Biochemist: The target is a ricin B lectin domain-containing protein from Actinacidiphila cocklensis, possibly just one domain of it.

Target: MLAAGISTLAPAADAQAATATYWHFENKYIGKCLTSGLFGSPTASVYMAPCDNSSFFQQWDWRGADGLTNQLQNRNTGQCLEVDTKHAAGNAVFAASCTWKDSQRWAFTAVQSDDGLKGYLTDAELGVDMVYLVLDNDDNVRGDIFDALTSPSYTSWVGWHS

Starting minibinder: MLKKLLKKVKKLFKEFFFKYLEYKKKEYKKNPSRTFDEFFSSPPPPEFDDMFEEMEEMQKELKKELKKLKKKEKK

Here is the predicted structure of the unmutated complex.
Amino acid sequence: MLAAGISTLAPAADAQAATATYWHFENKYIGKCLTSGLFGSPTASVYMAPCDNSSFFQQWDWRGADGLTNQLQNRNTGQCLEVDTKHAAGNAVFAASCTWKDSQRWAFTAVQSDDGLKGYLTDAELGVDMVYLVLDNDDNVRGDIFDALTSPSYTSWVGWHS
Amino acid sequence: MLKKLLKKVKKLFKEFFFKYLEYKKKEYKKNPSRTFDEFFSSPPPPEFDDMFEEMEEMQKELKKELKKLKKKEKK
């Protein structure tokens, strides 16, 4: 079923490049937004910071050829959200050069709520189980295979765009 | 027990994710020229709201059970 998705890089890029839309993702339990852009080569840290709609560090652009799972590119660094799948629970999350690989492919499965679009950021391309973007007890951004569902606080995200 | 509750929550989250993506796959086929923003911005039908609420309630129950375990371990 590859024909419908068309694997060519960003076929909608012409329209998107002219009027690019940038998303913010807030965890409402701590009231902070998903952020990247503090120093790192070849990778940058991904962390939580006070929400600021004007900050390129908190602006994420969906990259890809279809709407099922796609990359999230940080506006400030040009790097893509990635999860390290080598460890069981609490996998590290960071930003790295955008390469079309499973560890950089996310879906936002959200419903309309009083807070806006609220749901889960999930990487389901990693084989056995889905990896959820979560916060640990110290408010660090992590990927979680088993413990996302037992992480007591911080598994859902509110998303909006400009 | 915690193990049974975790298994139920895991099943529900998986069901939500795959039902959600299957719905979106069908919507994409209806209008393939839709931009990513239109695709991600359109909420699914209301039955997904009910499922999401159940997921949140079960997460709260898991949190309570973990808190009980941690309280026992501090002794």

Where is the site?

Structural biologist: It spans strands bearing the target's Trp23, Trp62, Val111 and Tyr120, plus neighbouring loops, and faces the binder's three helices. All structures and binding effects here are computed, with no experimental measurements behind them.

Biochemist: The first step mutates the binder with Val9→Tyr/Phe36→Leu/Lys63→Phe. Val9 rests on the target's Leu149, Phe36 covers Trp62, Asp66, Gly67 and Asn70, and Lys63 grazes Pro152. What happens?

Structural biologist: Predicted binding is essentially unchanged, so the working design stays. Tyr9 meets the target's Ala148, and Leu36 still covers Trp62, suggesting that an aliphatic side chain can serve there.

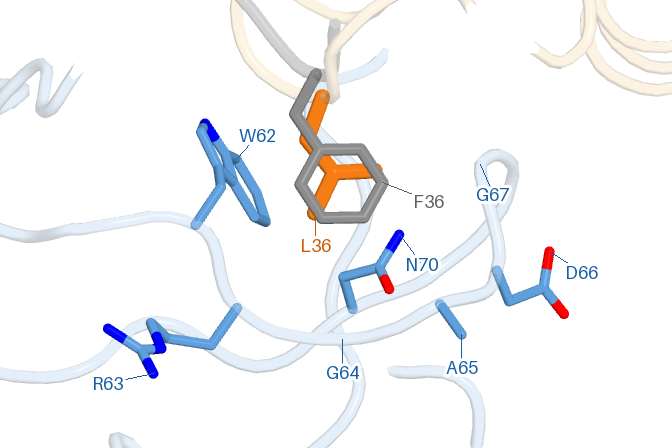
Phe36→Leu beside target Trp62 and Asn70, with the old side chain gray, the new one orange and target residues blue. The close-ups each come from a single predicted structure, whose polar contacts are dashed; a bond that most other predictions lack is treated as absent in the text.

Biochemist: What about Phe17→Gln/Phe36→Tyr/Glu56→Phe? Phe17 lies on the target's Thr109, Ala124 and Met130, Phe36 on Trp62, and Glu56 forms a salt bridge with Lys118.

Structural biologist: That is expected to hurt badly. No reliable binding arrangement emerges. Losing both a hydrophobic patch and a charge pair could explain it.

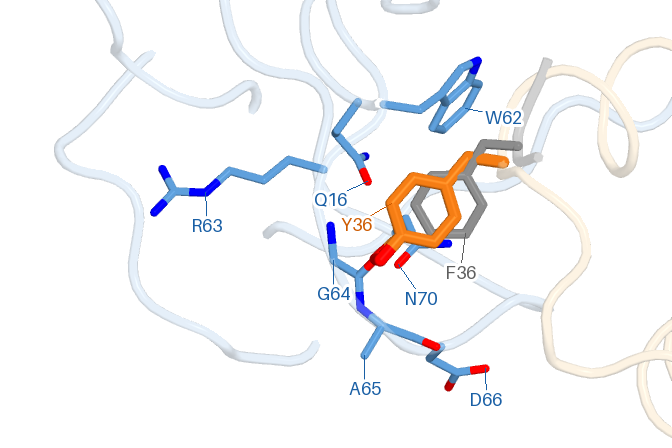
Phe36→Tyr near target Trp62, Asp66 and Asn70.

Biochemist: And Glu56→Asp/Lys63→Met, changing that partner of the target's Lys118 and the lysine skimming Pro152 and Ser153?

Structural biologist: This variant is predicted to bind more weakly. Met63 finds the target's Tyr154, but Asp56 holds no lasting contact. It keeps the charge and probably lacks the reach.

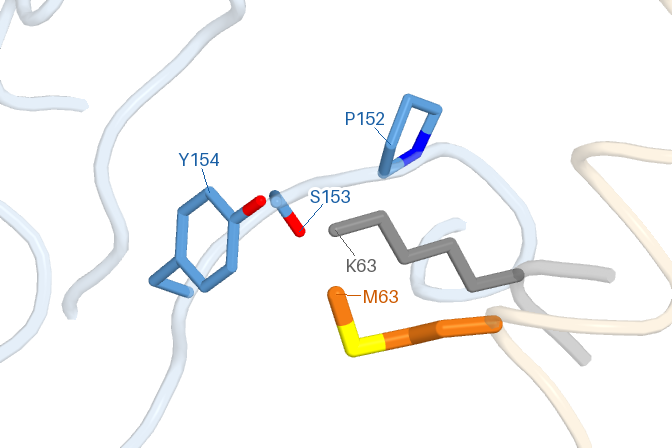
Lys63→Met beside target Pro152, Ser153 and Tyr154.

Biochemist: Next is Tyr28→Lys/Ser42→Thr. Tyr28, in helix 1, brushes the target's Ala65, while Ser42, in a loop, has no regular partner.

Structural biologist: The pair is expected to help and becomes the working design. Lys28 settles against the target's Gly67, and Thr42 stays free. A positive charge may suit the nearby Asp66, though neither mutation is assessed alone.

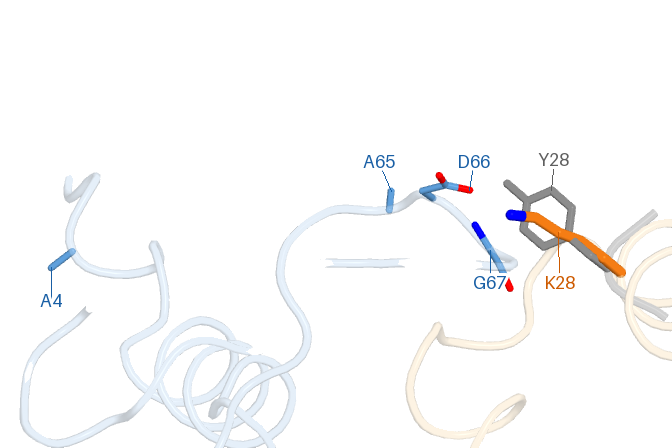
Tyr28→Lys near target Ala65, Asp66 and Gly67.

Biochemist: In helix 3, Gln59 hydrogen-bonds to the target's Thr155, and Leu62 just reaches Leu149 and Pro152. How does Gln59→Phe/Leu62→Val fare?

Structural biologist: It is predicted to bind much more weakly. Phe59 lies against the target's Tyr120, Leu149 and Thr155, while Val62 loses touch. The new packing may not repay the lost hydrogen bond, and valine is a poor helix former.

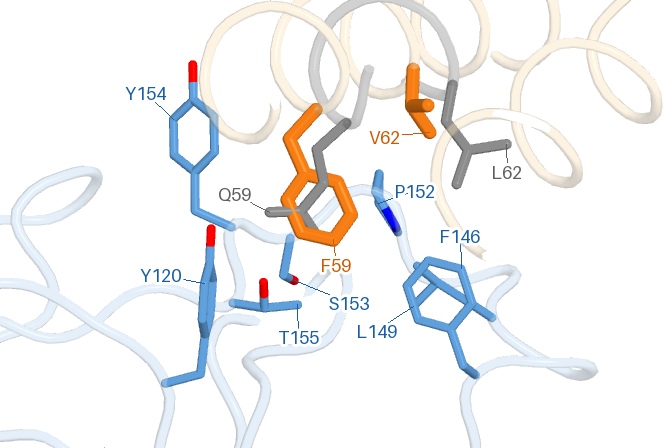
Gln59→Phe/Leu62→Val near target Tyr120, Leu149 and Thr155.

Biochemist: Then Pro44→Val/Leu62→Ala? The loop proline sits on the target's Val111, and Leu62 has those same glancing contacts.

Structural biologist: Little difference is predicted, and neither is kept. Val44 preserves the contact with the target's Val111, and Ala62 skims Thr150, so the leucine's bulk seems dispensable.

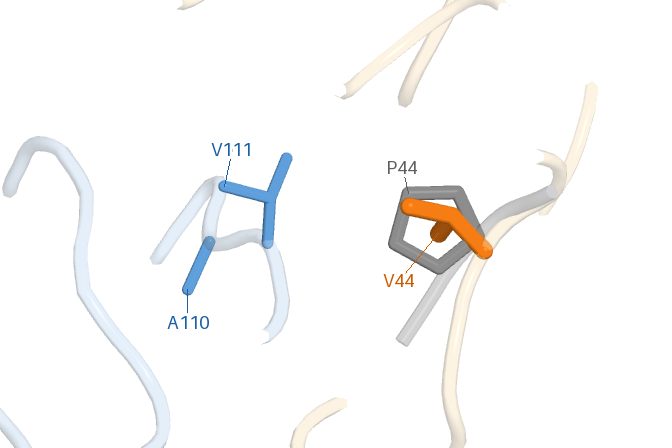
Pro44→Val beside target Ala110 and Val111.

Biochemist: Consider Phe13→Leu/Leu62→Val/Leu66→Met. Phe13 nestles among the target's Tyr120, Tyr132 and Phe146, Leu62 is peripheral, and Leu66 touches Pro152.

Structural biologist: Together they are expected to hurt. Leu13 keeps all three aromatic partners, Met66 shifts to the target's Thr150, and the binder's Gln59 trades its hydrogen bond from Thr155 to Tyr120. These contacts offer no clear cause.

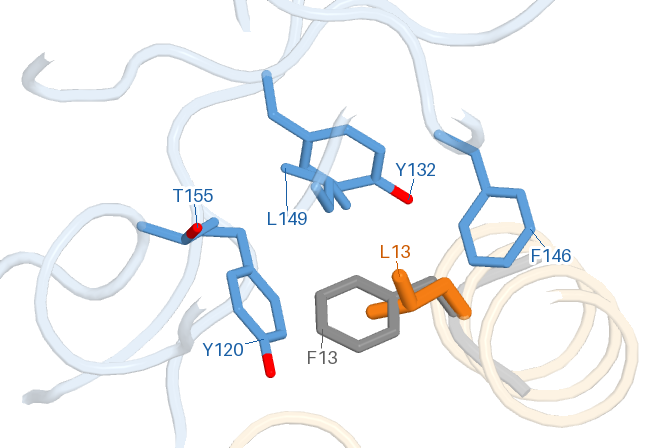
Phe13→Leu among target Tyr120, Tyr132 and Phe146.

Biochemist: What of Leu2→Val/Phe13→Leu/Phe16→Ala? Leu2 has no consistent contact, Phe13 fills that aromatic cluster, and Phe16 spans the target's Thr109, Val111 and Tyr120.

Structural biologist: The model predicts far weaker binding. Leu13 retains its partners, but Ala16 hardly reaches the target's Thr109. A methyl group probably leaves too much of that strand surface uncovered.

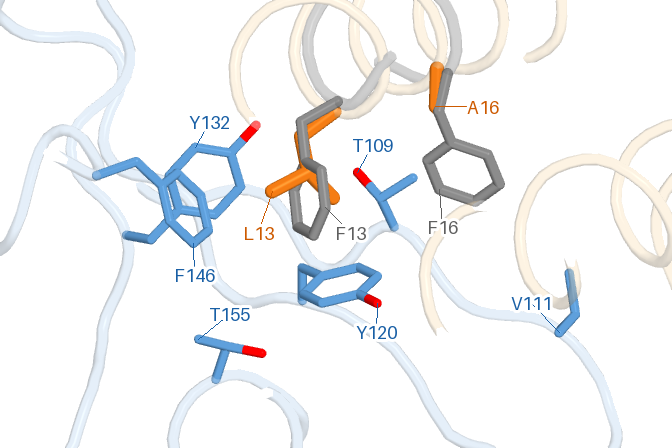
Phe13→Leu/Phe16→Ala near target Thr109, Val111, Tyr120 and Phe146.

Biochemist: And Phe16→Lys/Phe36→Ser/Pro43→Val? The phenylalanines cover the target's Val111 and Trp62 patches, respectively, and Pro43 touches Val111, Gln112 and Leu117.

Structural biologist: These are expected to hurt a great deal. Lys16 has no stable partner, and Val43 keeps only the target's Gln112. Ser36 still touches Trp62 and hydrogen-bonds to Asn70, but polar groups likely replace two hydrophobic rings poorly.

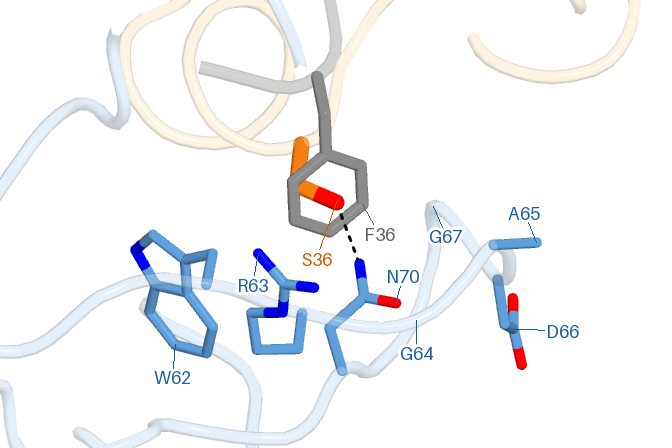
Phe36→Ser beside target Trp62 and Asn70.

Biochemist: Toward the binder's ends, Leu6 contacts the target's Phe146 and Leu66 contacts Pro152. What does Leu6→Lys/Leu66→Val do?

Structural biologist: Predicted binding stays about level, and the working design stands. Lys6 moves to the target's Leu149 and Val66 to Thr150. These edge positions appear adaptable.

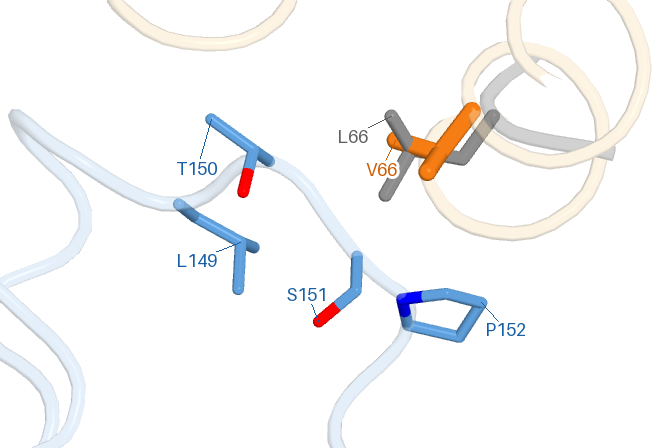
Leu66→Val near target Thr150 and Pro152.

Biochemist: Now Phe48→His/Glu56→Gln/Leu62→Val. Phe48 grazes the target's Val111, Glu56 pairs with Lys118, and Leu62 skirts Leu149.

Structural biologist: The variant is predicted to bind far more weakly. His48 remains marginal, Val62 meets the target's Thr150, and neutral Gln56 exchanges the salt bridge for a hydrogen bond to Tyr120. The missing charge may matter, though Val62 again confounds the comparison.

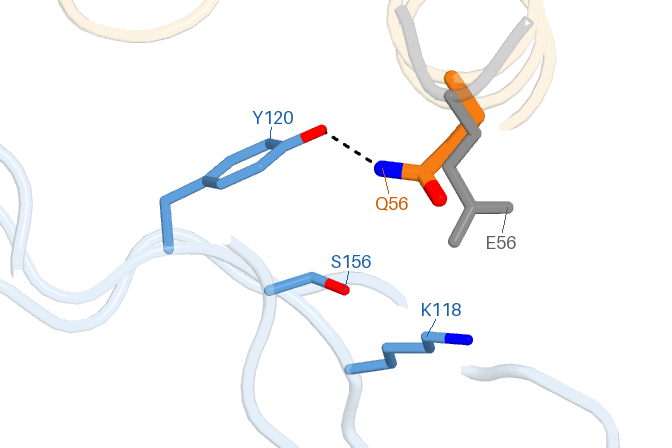
Glu56→Gln near target Lys118, Tyr120 and Ser156.

Biochemist: How about Tyr20→Ser/Met55→Pro? Tyr20 lies over the target's Thr109 and Ala110, hydrogen-bonding to the latter's backbone, and Met55 leans on Tyr120.

Structural biologist: Expect them to hurt severely, as the model cannot place this binder confidently. Serine is probably too short to reach that backbone, and proline may disrupt helix 3.

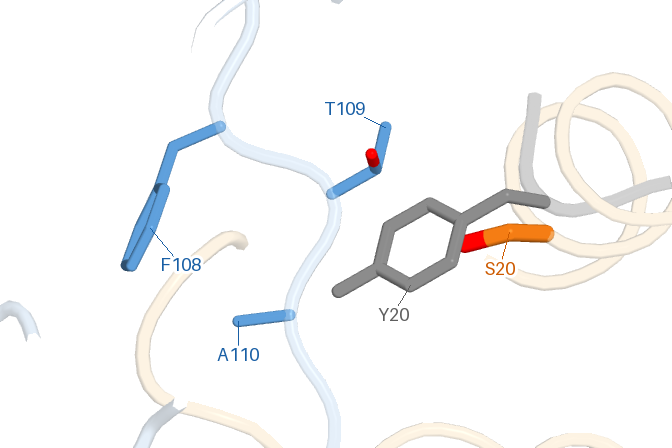
Tyr20→Ser overlaid on the earlier design's pose, near target Phe108, Thr109 and Ala110.

Biochemist: Take Phe13→Leu/Leu21→Ala, with Phe13 in the target's aromatic cluster and Leu21 on the target's Leu68.

Structural biologist: It is predicted to bind more weakly. Leu13 loses the target's Tyr132, and Ala21 scarcely meets Leu68. Shrinking both may loosen the seating of helix 1.

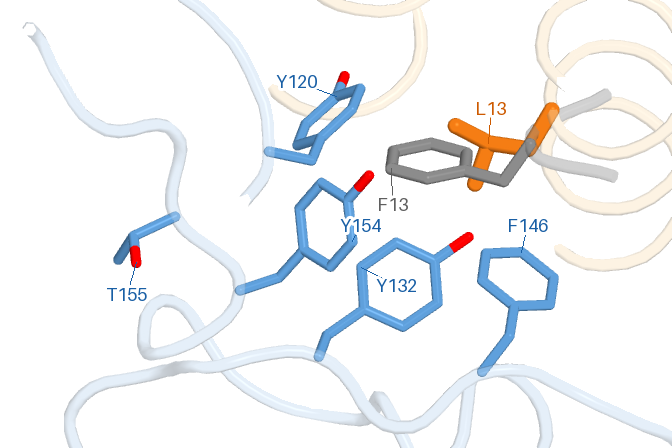
Phe13→Leu beside target Tyr120, Tyr132 and Phe146.

Biochemist: And Phe16→Thr/Phe52→Lys? Both rings touch the target's Val111 and Tyr120, and Phe52 also contacts Lys118 and Gly119.

Structural biologist: They are expected to hurt heavily. No dependable complex appears. Presumably the shared patch loses its hydrophobic cover, and Lys52 may repel the target's Lys118.

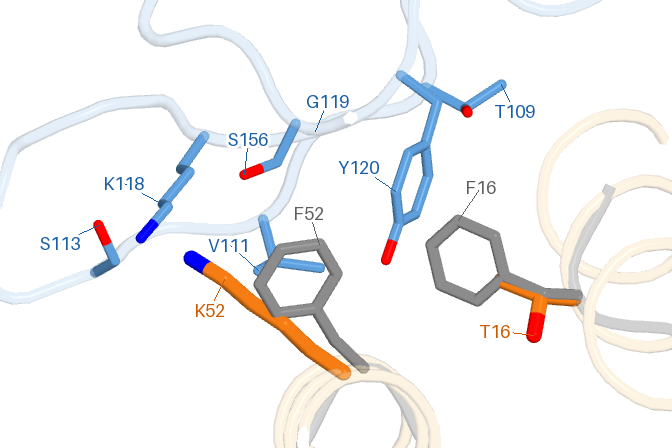
Phe16→Thr/Phe52→Lys overlaid on the earlier design's pose, near target Val111, Lys118 and Tyr120.

Biochemist: What about Phe13→Leu/Phe40→Leu/Pro44→Val? Phe13 occupies the cluster, Phe40 meets the target's Trp23, Trp62 and Phe108, and Pro44 sits on Val111.

Structural biologist: This combination is predicted to bind more tightly and becomes the working design. Leu13 keeps its partners, adding a backbone hydrogen bond to the target's Tyr132. Leu40 holds both tryptophans, and Val44 stays on Val111. The binder's Glu56 gains hydrogen bonds to Tyr120 and Ser156. Smaller side chains may let the helices settle better, but Leu13 also occurs in weaker variants, so the effect seems to depend on context.

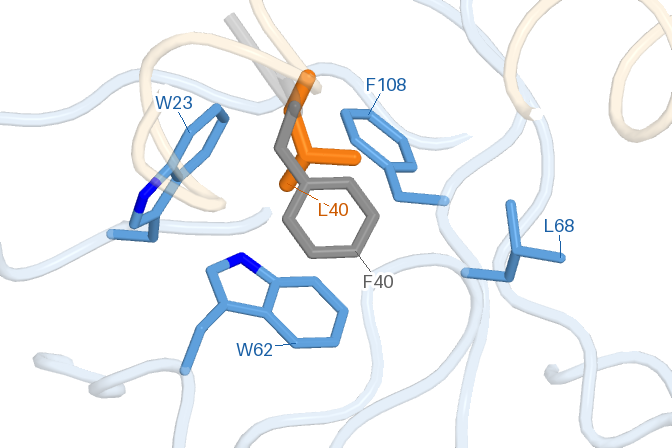
Phe40→Leu beside target Trp23, Trp62 and Phe108.

Biochemist: Next, Lys24→Trp/Met55→Ile/Gln59→Phe. Lys24 brushes the target's Leu68, Met55 rests on Tyr120, and Gln59 now hydrogen-bonds to Tyr120 and Thr155.

Structural biologist: These are expected to help, and all enter the working design. Trp24 spreads across the target's Asp66, Gly67 and Leu68, Ile55 keeps Tyr120, and Phe59 meets Phe146 and Thr155. The binder's Lys28 also gains a salt bridge with Asp66. Broader packing is a plausible reason. Phe59 fared badly alongside Val62, so its neighbours may determine its value.

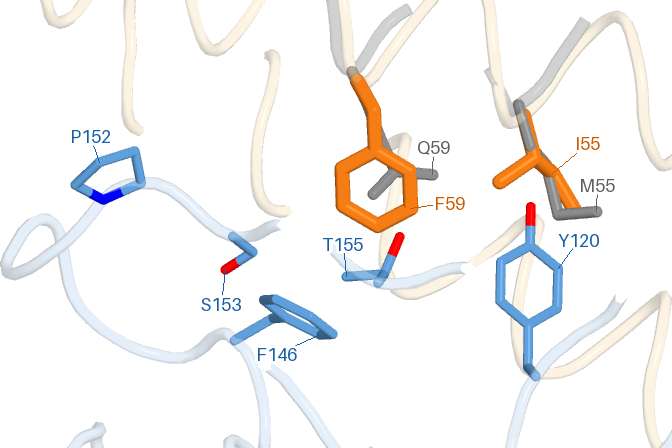
Met55→Ile/Gln59→Phe near target Tyr120, Phe146 and Thr155.

Biochemist: And Phe36→Ile/Asp49→Thr/Phe52→His? Phe36 now touches the target's Trp62 and Leu68, Asp49 skims Val111 and Gln112, and Phe52 contacts Val111, Lys118, Tyr120 and Ser156.

Structural biologist: No real change is predicted, so they are left out. Ile36 retains the target's Trp62, Thr49 stays marginal, and His52 keeps all but Ser156, perhaps because it still offers a flat ring.

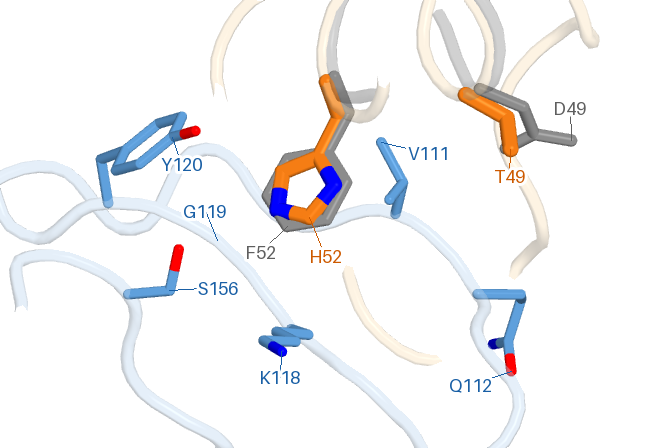
Asp49→Thr/Phe52→His near target Val111, Gln112, Lys118 and Tyr120.

Biochemist: Which design comes out best overall?

Structural biologist: The one carrying Phe13→Leu/Lys24→Trp/Tyr28→Lys/Phe40→Leu/Ser42→Thr/Pro44→Val/Met55→Ile/Gln59→Phe. It is predicted to bind far more tightly than the start, with a confidently modelled interface.

Final design: MLKKLLKKVKKLLKEFFFKYLEYWKKEKKKNPSRTFDEFLSTPVPPEFDDMFEEIEEMFKELKKELKKLKKKEKK

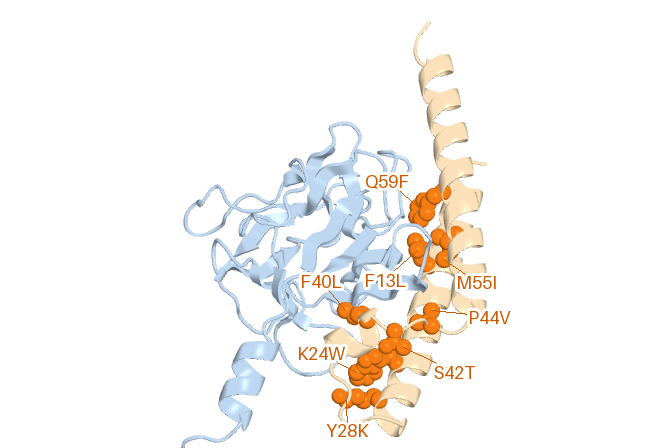
The final complex, with the target pale blue, the binder pale orange and side chains that differ from the start as orange spheres.

Biochemist: So what does this target want from a binder?

Structural biologist: Mutations come in groups, so individual roles are inferred. The predictions favor broad hydrophobic cover: binder Phe16, Phe17, Tyr20 and a ring at 52 across the target's Thr109, Val111 and Tyr120, with Leu13, Ile55 and Phe59 around its aromatic cluster. They also favor nonpolar residues at 36 and 40 against the target's tryptophans, and Leu21, Trp24 and Lys28 along its Asp66–Leu68 loop. Glutamate at 56 seems to supply suitable length and charge for the target's Lys118, Tyr120 and Ser156 region.

They disfavor small or polar replacements at 16, 17 and 20, lysine at 52 and proline within helix 3. Valine at 62 appears only in variants predicted to bind more weakly, whereas edge positions 6 and 66 look more forgiving.